Antibody Fv mutations against ribosomal protein L29

The target, 50S ribosomal protein L29 from Eubacteriales: MADYHSLSKSELQEKLKEQQDLLEEVTEERMIILGQENLHLSSKLVTKYQDELNEIKENISKIEKLLEIIE

The starting Fv: VH: QVQLQQSGPELVRPGVSVKISCKGSGHTFTYRWMHWVRQSHVKSLEWIGVITLKHIDSNYNQRFKGKATMTVDKSSSTAYLELARLTSEDSAIYYCSRGDHKHPTRMSYWGQGTTLTVSS VL: DIMLTQSPLSLPVSLGDQASISCRSSQGLQSNNGNNLLEWYLQKPGQSPKLLIYKASKRESGVPDRFSGSGSGTDFILKISRVEAEDLGVYYCFQYFQSPFTFGGGTKLEIK

This is the structural model for those sequences.
């Protein structure tokens, strides 16, 4: 787990952008991978993507909260 | 910086198999997509497939099912492309390519290419 | 399979000219996020392809701002505002909307 509490405002802003970009990319990856006609949807694969997306969203929320407190 | 170093050129007879390697450096732990692409004079650029490293899943162009096999050795940060039952039509330059953990779907980094010549 | 049709096949230019290269897809490339899953690559002689534009209109890091991408759905254009010698080579569009992912046939940018 990343420790955001020790980061400066500029470091937090950089990490936020990184997580937002990753959210977009993983969302697209999921749509491409899970949308393939020949893929029999595995509950494992669906769950793996959902867990990853949830983790990224949680990181974004943590960083946004810290940025609000600093200001 | 990410670098992809491919194995050297191959000159082989028809009917054999060959295994091309693609070794990553830099941020190799964060691989998400590793693409394989070939380029021939006749068909130009053809996408062979992609292997996703986070969830360990492979997606092949149907034209290469049974011909190509993609694998990865995470401990050595090396991806492999095995080509079976080679014919002269498989003569091409073979590339690996990938993104990084921030931009996994882009082909931002390319290997130098591996020339395969299948002489009949 | 999604077919990408590029035009022209060859584009002779003088240095300093504006150039436009077209890529037409046999079906729409826009994801549910609104992103067009279309990329542009330049391959110079003897080199691997190099990514220029992703998501139809966004420049990859280190790509000069004289390169711009536009278009949506099925029709995409790459523009070079002032061609320089380092821009010469073959340009390919590429889609990753649907497997198998496919490249266009290429457009050769060359000196008149």
């Amino acid at each position: 787990m990343a420790d955001y509490h020790s980061l400066s405002k500029s470091e937090l802003q950089e990490k936020l952008k990184e997580q937002q970009d990753l959210l977009e990319e993983v969302t697209e990856e999921r749509m491409i991978i899970l949308g393939q006609e020949n893929l029999h949807l595995s509950s494992k694969l669906v769950t793996k993507y959902q867990d990853e997306l949830n983790e990224i969203k949680e990181n974004i929320s943590k960083i946004e909260k810290l940025l609000e407190i600093i200001e | 910086q990410v670098q992809l170093q491919q194995s050297g050129p191959e000159l082989v007879r028809p009917g054999v198999s060959v295994k091309i390697s693609c070794k990553g450096s830099g941020h190799t732990f964060t691989y998400r997509w590793m693409h394989w692409v070939r380029q021939s004079h006749v068909k130009s650029l053809e996408w062979i497939g992609v292997i996703t490293l986070k969830h360990i899943d492979s997606n092949y162009n149907q034209r290469f099912k049974g011909k190509a096999t993609m694998t990865v050795d995470k401990s050595s940060s090396t991806a492999y492309l095995e080509l079976a039952r080679l014919t002269s039509e498989d003569s091409a330059i073979y590339y690996c390519s990938r993104g990084d953990h921030k931009h996994p779907t882009r082909m931002s980094y390319w290997g130098q290419g591996t020339t395969l010549t299948v002489s009949s | 399979d999604i077919m990408l049709t590029q035009s022209p096949l060859s584009l002779p230019v003088s240095l300093g000219d504006q150039a436009s290269i077209s890529c037409r897809s046999s079906q729409g490339l826009q994801s549910n996020n609104g992103n067009n899953l279309l990329e542009w690559y330049l391959q110079k002689p003897g080199q691997s392809p190099k990514l220029l534009i992703y998501k139809a209109s966004k420049r990859e890091s280190g790509v000069p701002d004289r390169f711009s991408g536009s278009g949506s759905g099925t029709d995409f254009i790459l523009k070079i505002s002032r061609v320089e010698a380092e821009d010469l080579g073959v340009y390919y569009c590429f889609q990753y909307f649907q497997s198998p992912f496919t490249f266009g046939g290429g457009t050769k940018l060359e000196i008149k």

The site is mostly helical. It holds acidic E24, E25, E28, E29 and E52, hydrophobic L22, V26, I32, I33 and L45, along with K48, Y49 and the loop residue Q36. Target residues have no prefix, while H: and L: mark the binder's heavy and light chains, each numbered sequentially. Every structure and binding outcome here is a prediction from a modeled interface, not a measurement. The starting Fv, which the model cannot place reliably on the target, is the first baseline.

Trial 1 combines H:K54H in CDR-H2 with L:Q98H and L:S99T in CDR-L3. Predicted binding is about the same. Neither design settles into a dependable pose, so there are no contacts to interpret, and the baseline stays.

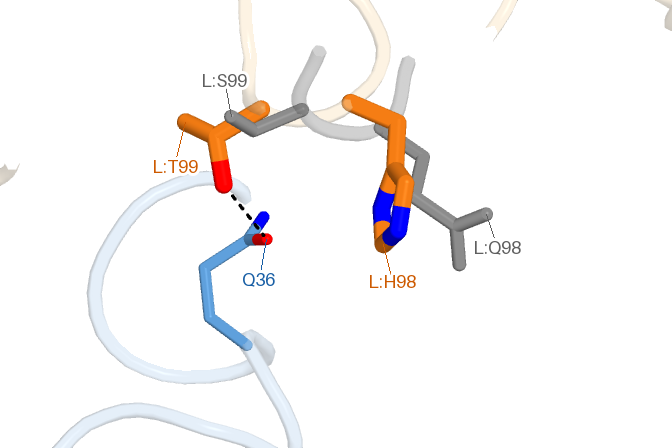
L:S99T and L:Q98H near Q36, with old side chains gray, new ones orange and target residues blue. Dashes in these pictures mark polar contacts in a single prediction; a bond that most other predictions lack is treated as absent in the text.

Trial 2 pairs H:T52D in CDR-H2 with H:P104G in CDR-H3. The predicted effect is neutral. A pose does emerge, with H:D52 hydrogen bonding to Y49 and the H:G104 backbone to E29. These contacts bring no clear advantage, and neither mutation is kept.

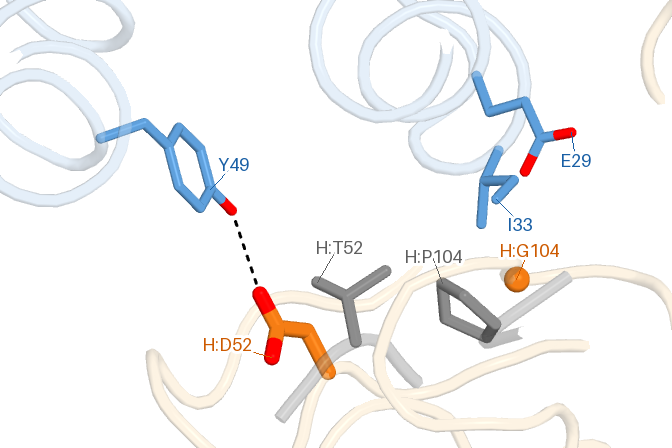
H:P104G and H:T52D with E29, I33 and Y49, the old binder laid onto the new pose.

Trial 3 tries H:T52L with H:T105Y in CDR-H3, and performs on a par with the baseline in silico. Both side chains become larger and more hydrophobic, but the placement remains uncertain. The starting Fv is still the baseline.

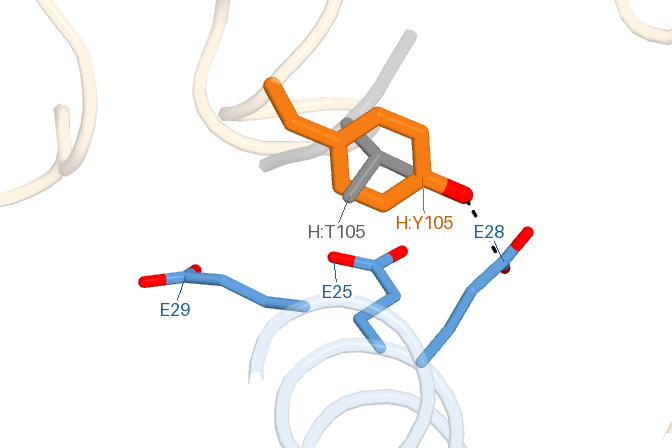
H:T105Y with E25, E28 and E29.

Trial 4 makes H:T105N and L:S99P, and predicted binding is stronger. The Fv now has a defined pose, with L:P99 against I32 and H:N105 grazing E25 and I32. Proline offers a nonpolar ring and may stiffen CDR-L3, while asparagine can hydrogen bond to nearby acids, though their shares cannot be separated. This becomes the baseline.

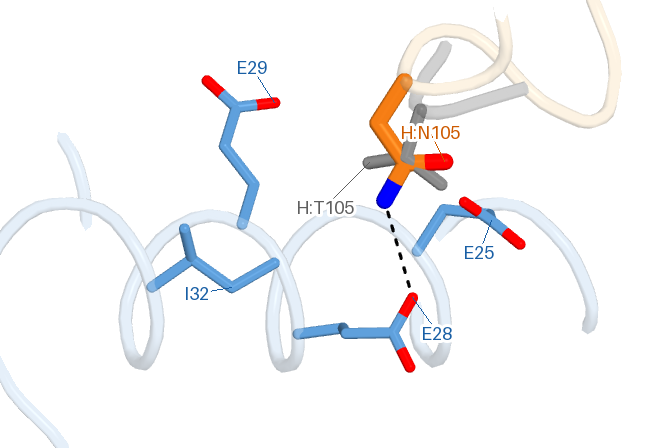
H:T105N with E25, E28, E29 and I32.

Trial 5 introduces L:S31W in CDR-L1, L:K55G in CDR-L2 and L:F101Q in CDR-L3. The predicted effect is negative, and the pose becomes unreliable. In the baseline, L:K55 forms salt bridges with E24 and E25, L:F101 rests on I32, and L:S31 brushes E28, M31 and Q36. Lost charge pairing, lost hydrophobic cover or a crowding tryptophan could each be responsible.

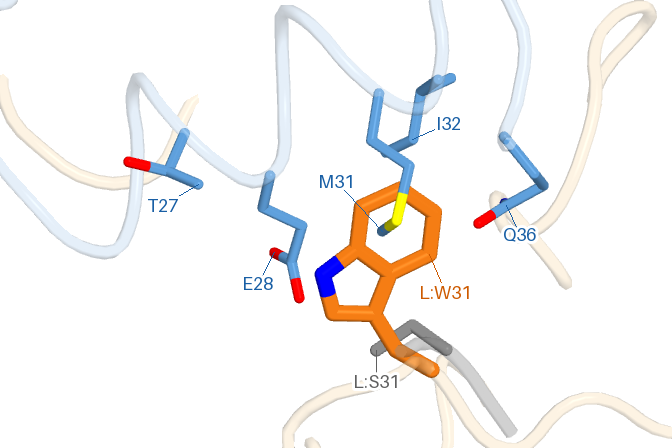
L:S31W with T27, E28, M31, I32 and Q36, the variant laid onto the earlier pose.

Trial 6 combines H:N59D in CDR-H2 with L:Y96M and L:F101L in CDR-L3. It underperforms badly in silico. L:Y96 and L:F101 both lie against I32 in the baseline, and H:N59 just reaches I33, but the variant has no trustworthy pose. Aliphatic chains may be poor substitutes for the rings, and aspartate adds negative charge against an acidic site.

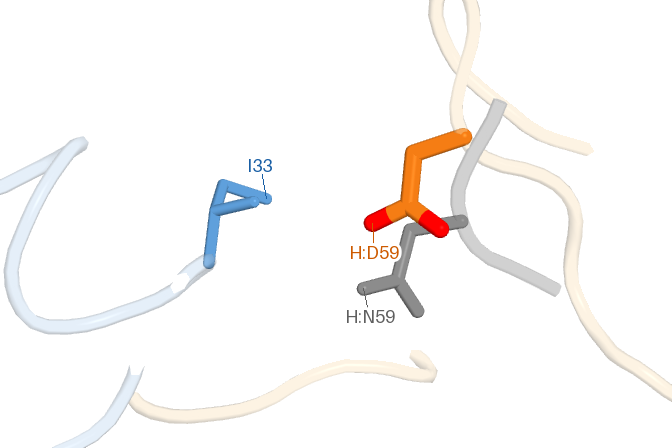
H:N59D with I33.

Trial 7, L:Y96K with L:F101G, is expected to hurt binding. The same rings over I32 give way to a charged chain and to no side chain at all, and the pose is lost. Every variant lacking L:F101 so far does worse, which suggests that covering I32 matters here, although the position never changes alone.

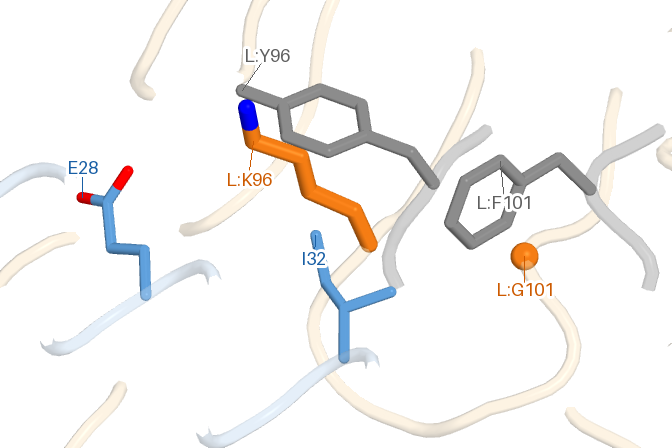
L:Y96K and L:F101G with E28 and I32.

Trial 8 makes H:H55N in CDR-H2 and L:S31G. Predicted binding weakens. H:H55 leans on K48, bonds to it through the binder backbone and hydrogen bonds to E52, whereas L:S31 makes only glancing contacts. The variant cannot be placed with confidence. Losing the histidine ring is a plausible cause, though glycine may also loosen CDR-L1.

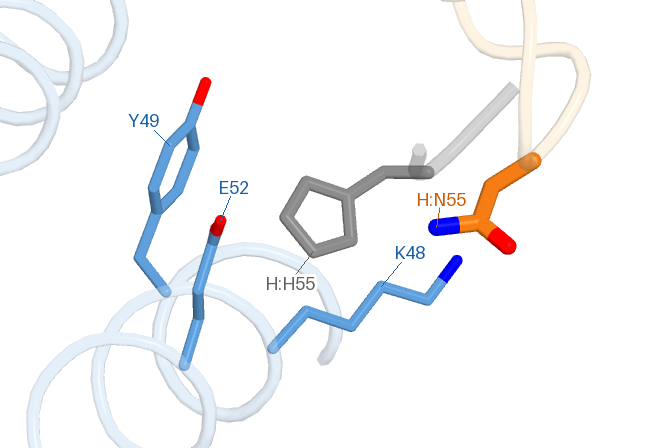
H:H55N with K48, Y49 and E52, the variant laid onto the earlier pose.

Trial 9 applies H:N105T and L:Y96I, and underperforms in silico. Restoring threonine removes the asparagine that skims E25 and I32, and a branched side chain replaces the tyrosine on I32. The pose turns uncertain again, and either change could account for that. Trials 5 to 9 leave the trial 4 baseline in place.

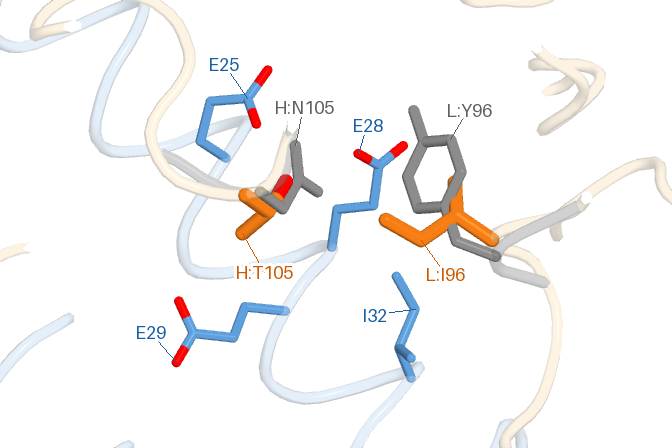
H:N105T and L:Y96I with E25, E28, E29 and I32, the variant laid onto the earlier pose.

Trial 10 pairs H:N59T with L:P99A, for essentially no change in predicted binding. H:T59 keeps the faint contact with I33 and also brushes Q36, while L:A99 sits against Q36 instead of I32. H:H55 gains L45 but loses its backbone bond to K48, H:W33 loses its bond to E29, and L:L37 leaves E28. Proline is evidently not essential in this combination, but the baseline stays.

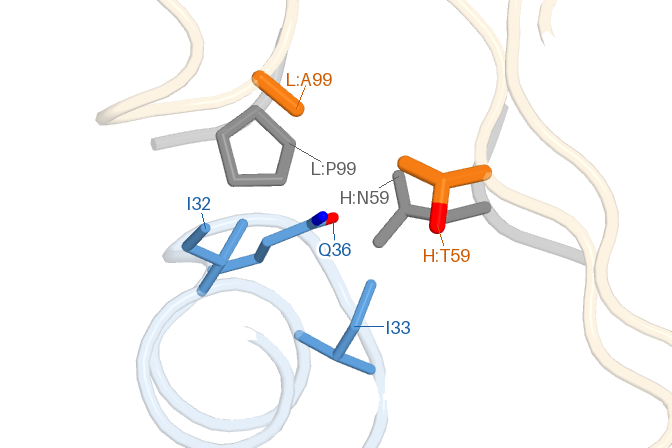
L:P99A and H:N59T with I32, I33 and Q36.

Trial 11 makes H:R32L in CDR-H1 and L:F97T in CDR-L3. The predicted effect is negative. H:R32 lies along V26 and forms salt bridges with E29 and E52, while L:F97 rests on Q36 and bonds to it through its backbone. No reliable pose survives. Leucine cannot pair with glutamates, a likely cost, though the missing phenyl ring may contribute. Both mutations are dropped.

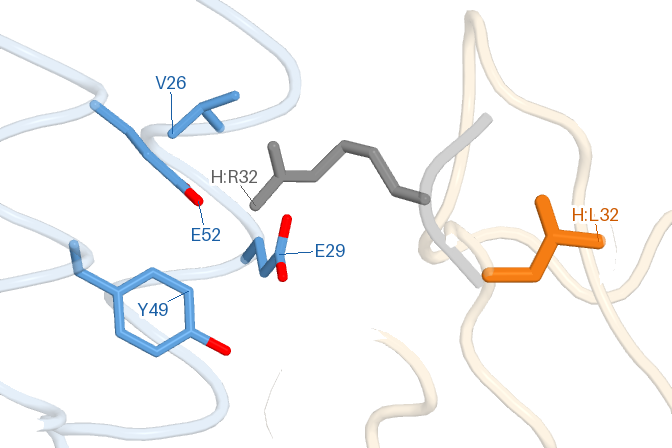
H:R32L with V26, E29, Y49 and E52.

Trial 12 combines H:P104R with L:N33K in CDR-L1, and outperforms the baseline by a wide margin in silico. Where H:P104 only rests on E25, H:R104 stretches across L22 and E25, adding both a salt bridge and a bond from its backbone to E25. L:N33 grazes E24 and E28, and L:K33 only E24. The contacts point to the arginine, although both mutations add positive charge facing an acidic helix.

The pose also shifts. H:W33 trades I33 for E28 and H:T52 settles onto E29 and I33, while H:H55 loses its backbone bond to K48 and L:N32 leaves M31. This is the new baseline.

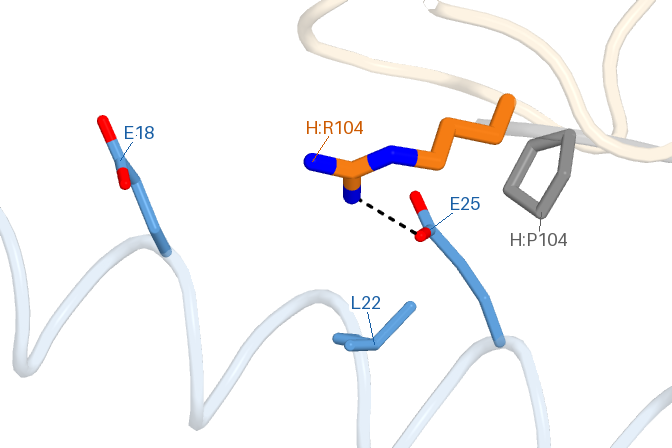
H:P104R with E18, L22 and E25.

Trial 13 tries H:W33L in CDR-H1 with L:Q30L in CDR-L1. Predicted binding is much weaker. H:W33 covers E28, E29 and I32 and hydrogen bonds to E29. Leucine reaches E29, I32 and I33 but has no side-chain donor. Despite some new packing elsewhere, the H:R32 salt bridge to E29 and the H:S58 backbone bond to Q36 also disappear. L:30 has no lasting target contact in either design, so the tryptophan is the likelier loss. The baseline stands.

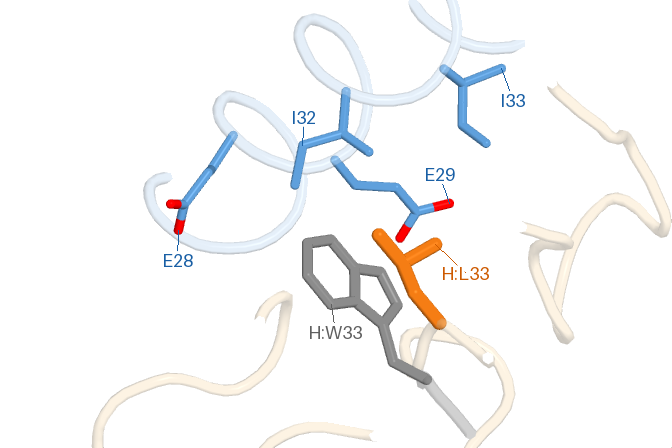
H:W33L with E28, E29, I32 and I33.

Trial 14 makes H:T52S and H:S58T in CDR-H2 and H:R106T in CDR-H3. It is expected to hurt binding considerably. H:S52 keeps I33 and exchanges packing against E29 for a hydrogen bond. H:T58 lacks the serine's backbone bond to Q36, and H:T106 merely brushes I32 where arginine forms a salt bridge with E28. Giving up that charge pair is probably costly, but it is not isolated. Nothing is carried forward.

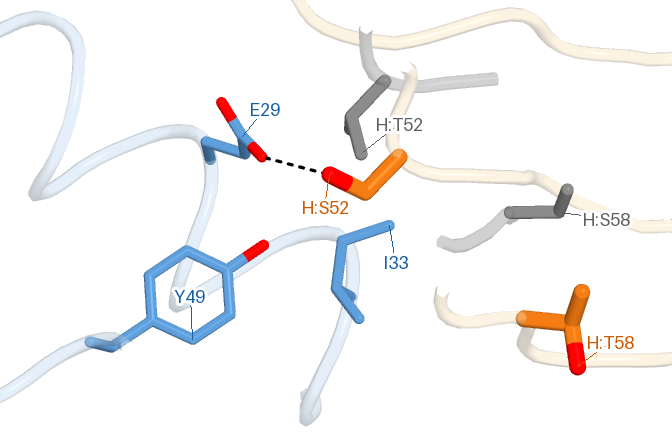
H:T52S and H:S58T with E29, I33 and Y49.

Trial 15 pairs H:S58T with L:P99T, and the predicted effect is strongly negative. Neither threonine holds a steady contact, so the backbone bond to Q36 and the proline's contact with I32 both go. H:T52 leaves E29 and I33, and H:W33 slips from E28 to I33, while H:H55 and H:D57 pick up packing on E52 and L45. The spread of changes suggests a reseated interface, and the baseline is retained.

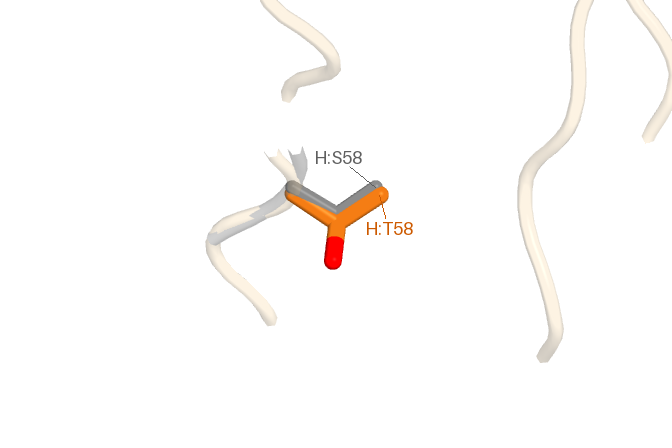
H:S58T, with the old binder laid onto the new pose and no target residue close enough to draw.

Trial 16 combines H:H55Y, H:D57A and H:S58T, all in CDR-H2. Predicted binding strengthens. H:Y55 keeps the histidine's packing against K48 and Y49 and its hydrogen bond to E52, and adds contact with L45 and a bond to the K48 backbone. H:A57 stays on I33 but gives up the aspartate's salt bridge to K48 and bond to Y49. The larger ring and one less negative charge may outweigh those losses. H:T58 keeps the backbone bond to Q36 this time, so its effect seems to depend on the surrounding residues. This design becomes the baseline.

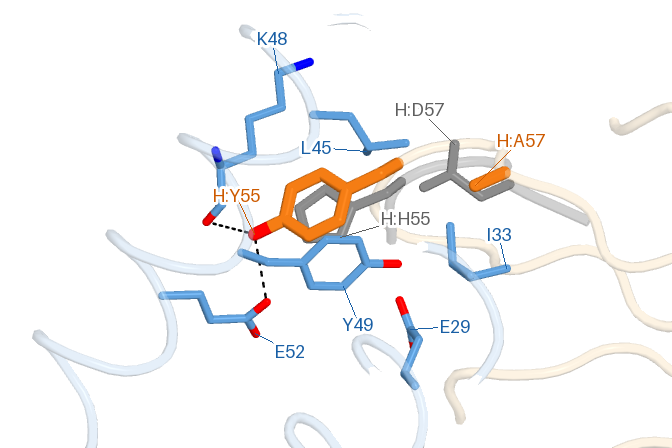
H:H55Y and H:D57A with E29, I33, L45, K48, Y49 and E52.

The trial 16 design is the best overall, with a confidently modeled interface and far stronger predicted binding than the start. It carries H:H55Y, H:D57A, H:S58T, H:P104R, H:T105N, L:N33K and L:S99P.

Its sequence: VH: QVQLQQSGPELVRPGVSVKISCKGSGHTFTYRWMHWVRQSHVKSLEWIGVITLKYIATNYNQRFKGKATMTVDKSSSTAYLELARLTSEDSAIYYCSRGDHKHRNRMSYWGQGTTLTVSS VL: DIMLTQSPLSLPVSLGDQASISCRSSQGLQSNKGNNLLEWYLQKPGQSPKLLIYKASKRESGVPDRFSGSGSGTDFILKISRVEAEDLGVYYCFQYFQPPFTFGGGTKLEIK

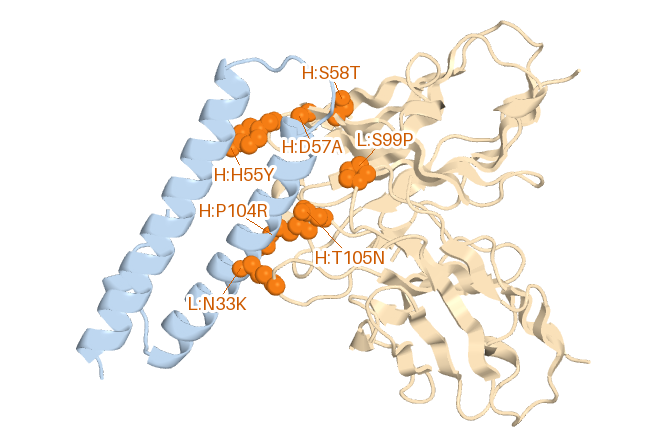
The final complex, target pale blue and binder pale orange, with side chains that differ from the start as orange spheres.

The predictions favor a binder that meets this target's glutamates with positive charge, mainly from the heavy chain: H:R104 on E25, H:R106 on E28, H:R32 on E29 and E52, and H:K54 on E52. They also favor aromatic side chains that both pack and hydrogen bond, with H:W33 across E28, E29 and I32, and H:Y55 across L45, K48 and Y49, reaching E52. Compact residues fill in around these. H:T52 and H:A57 sit on I33 and L:P99 on I32, polar H:N105 bonds to E28 and the E25 backbone, H:N59 bonds to the I32 backbone, and the H:T58 backbone holds Q36.

The predictions disfavor trading the salt-bridging arginines for neutral residues, shrinking H:33 or H:55, and, at least in the earlier pose, removing the CDR-L3 rings over I32. Since every trial changes several residues together, these preferences are inferences from combinations and their contacts.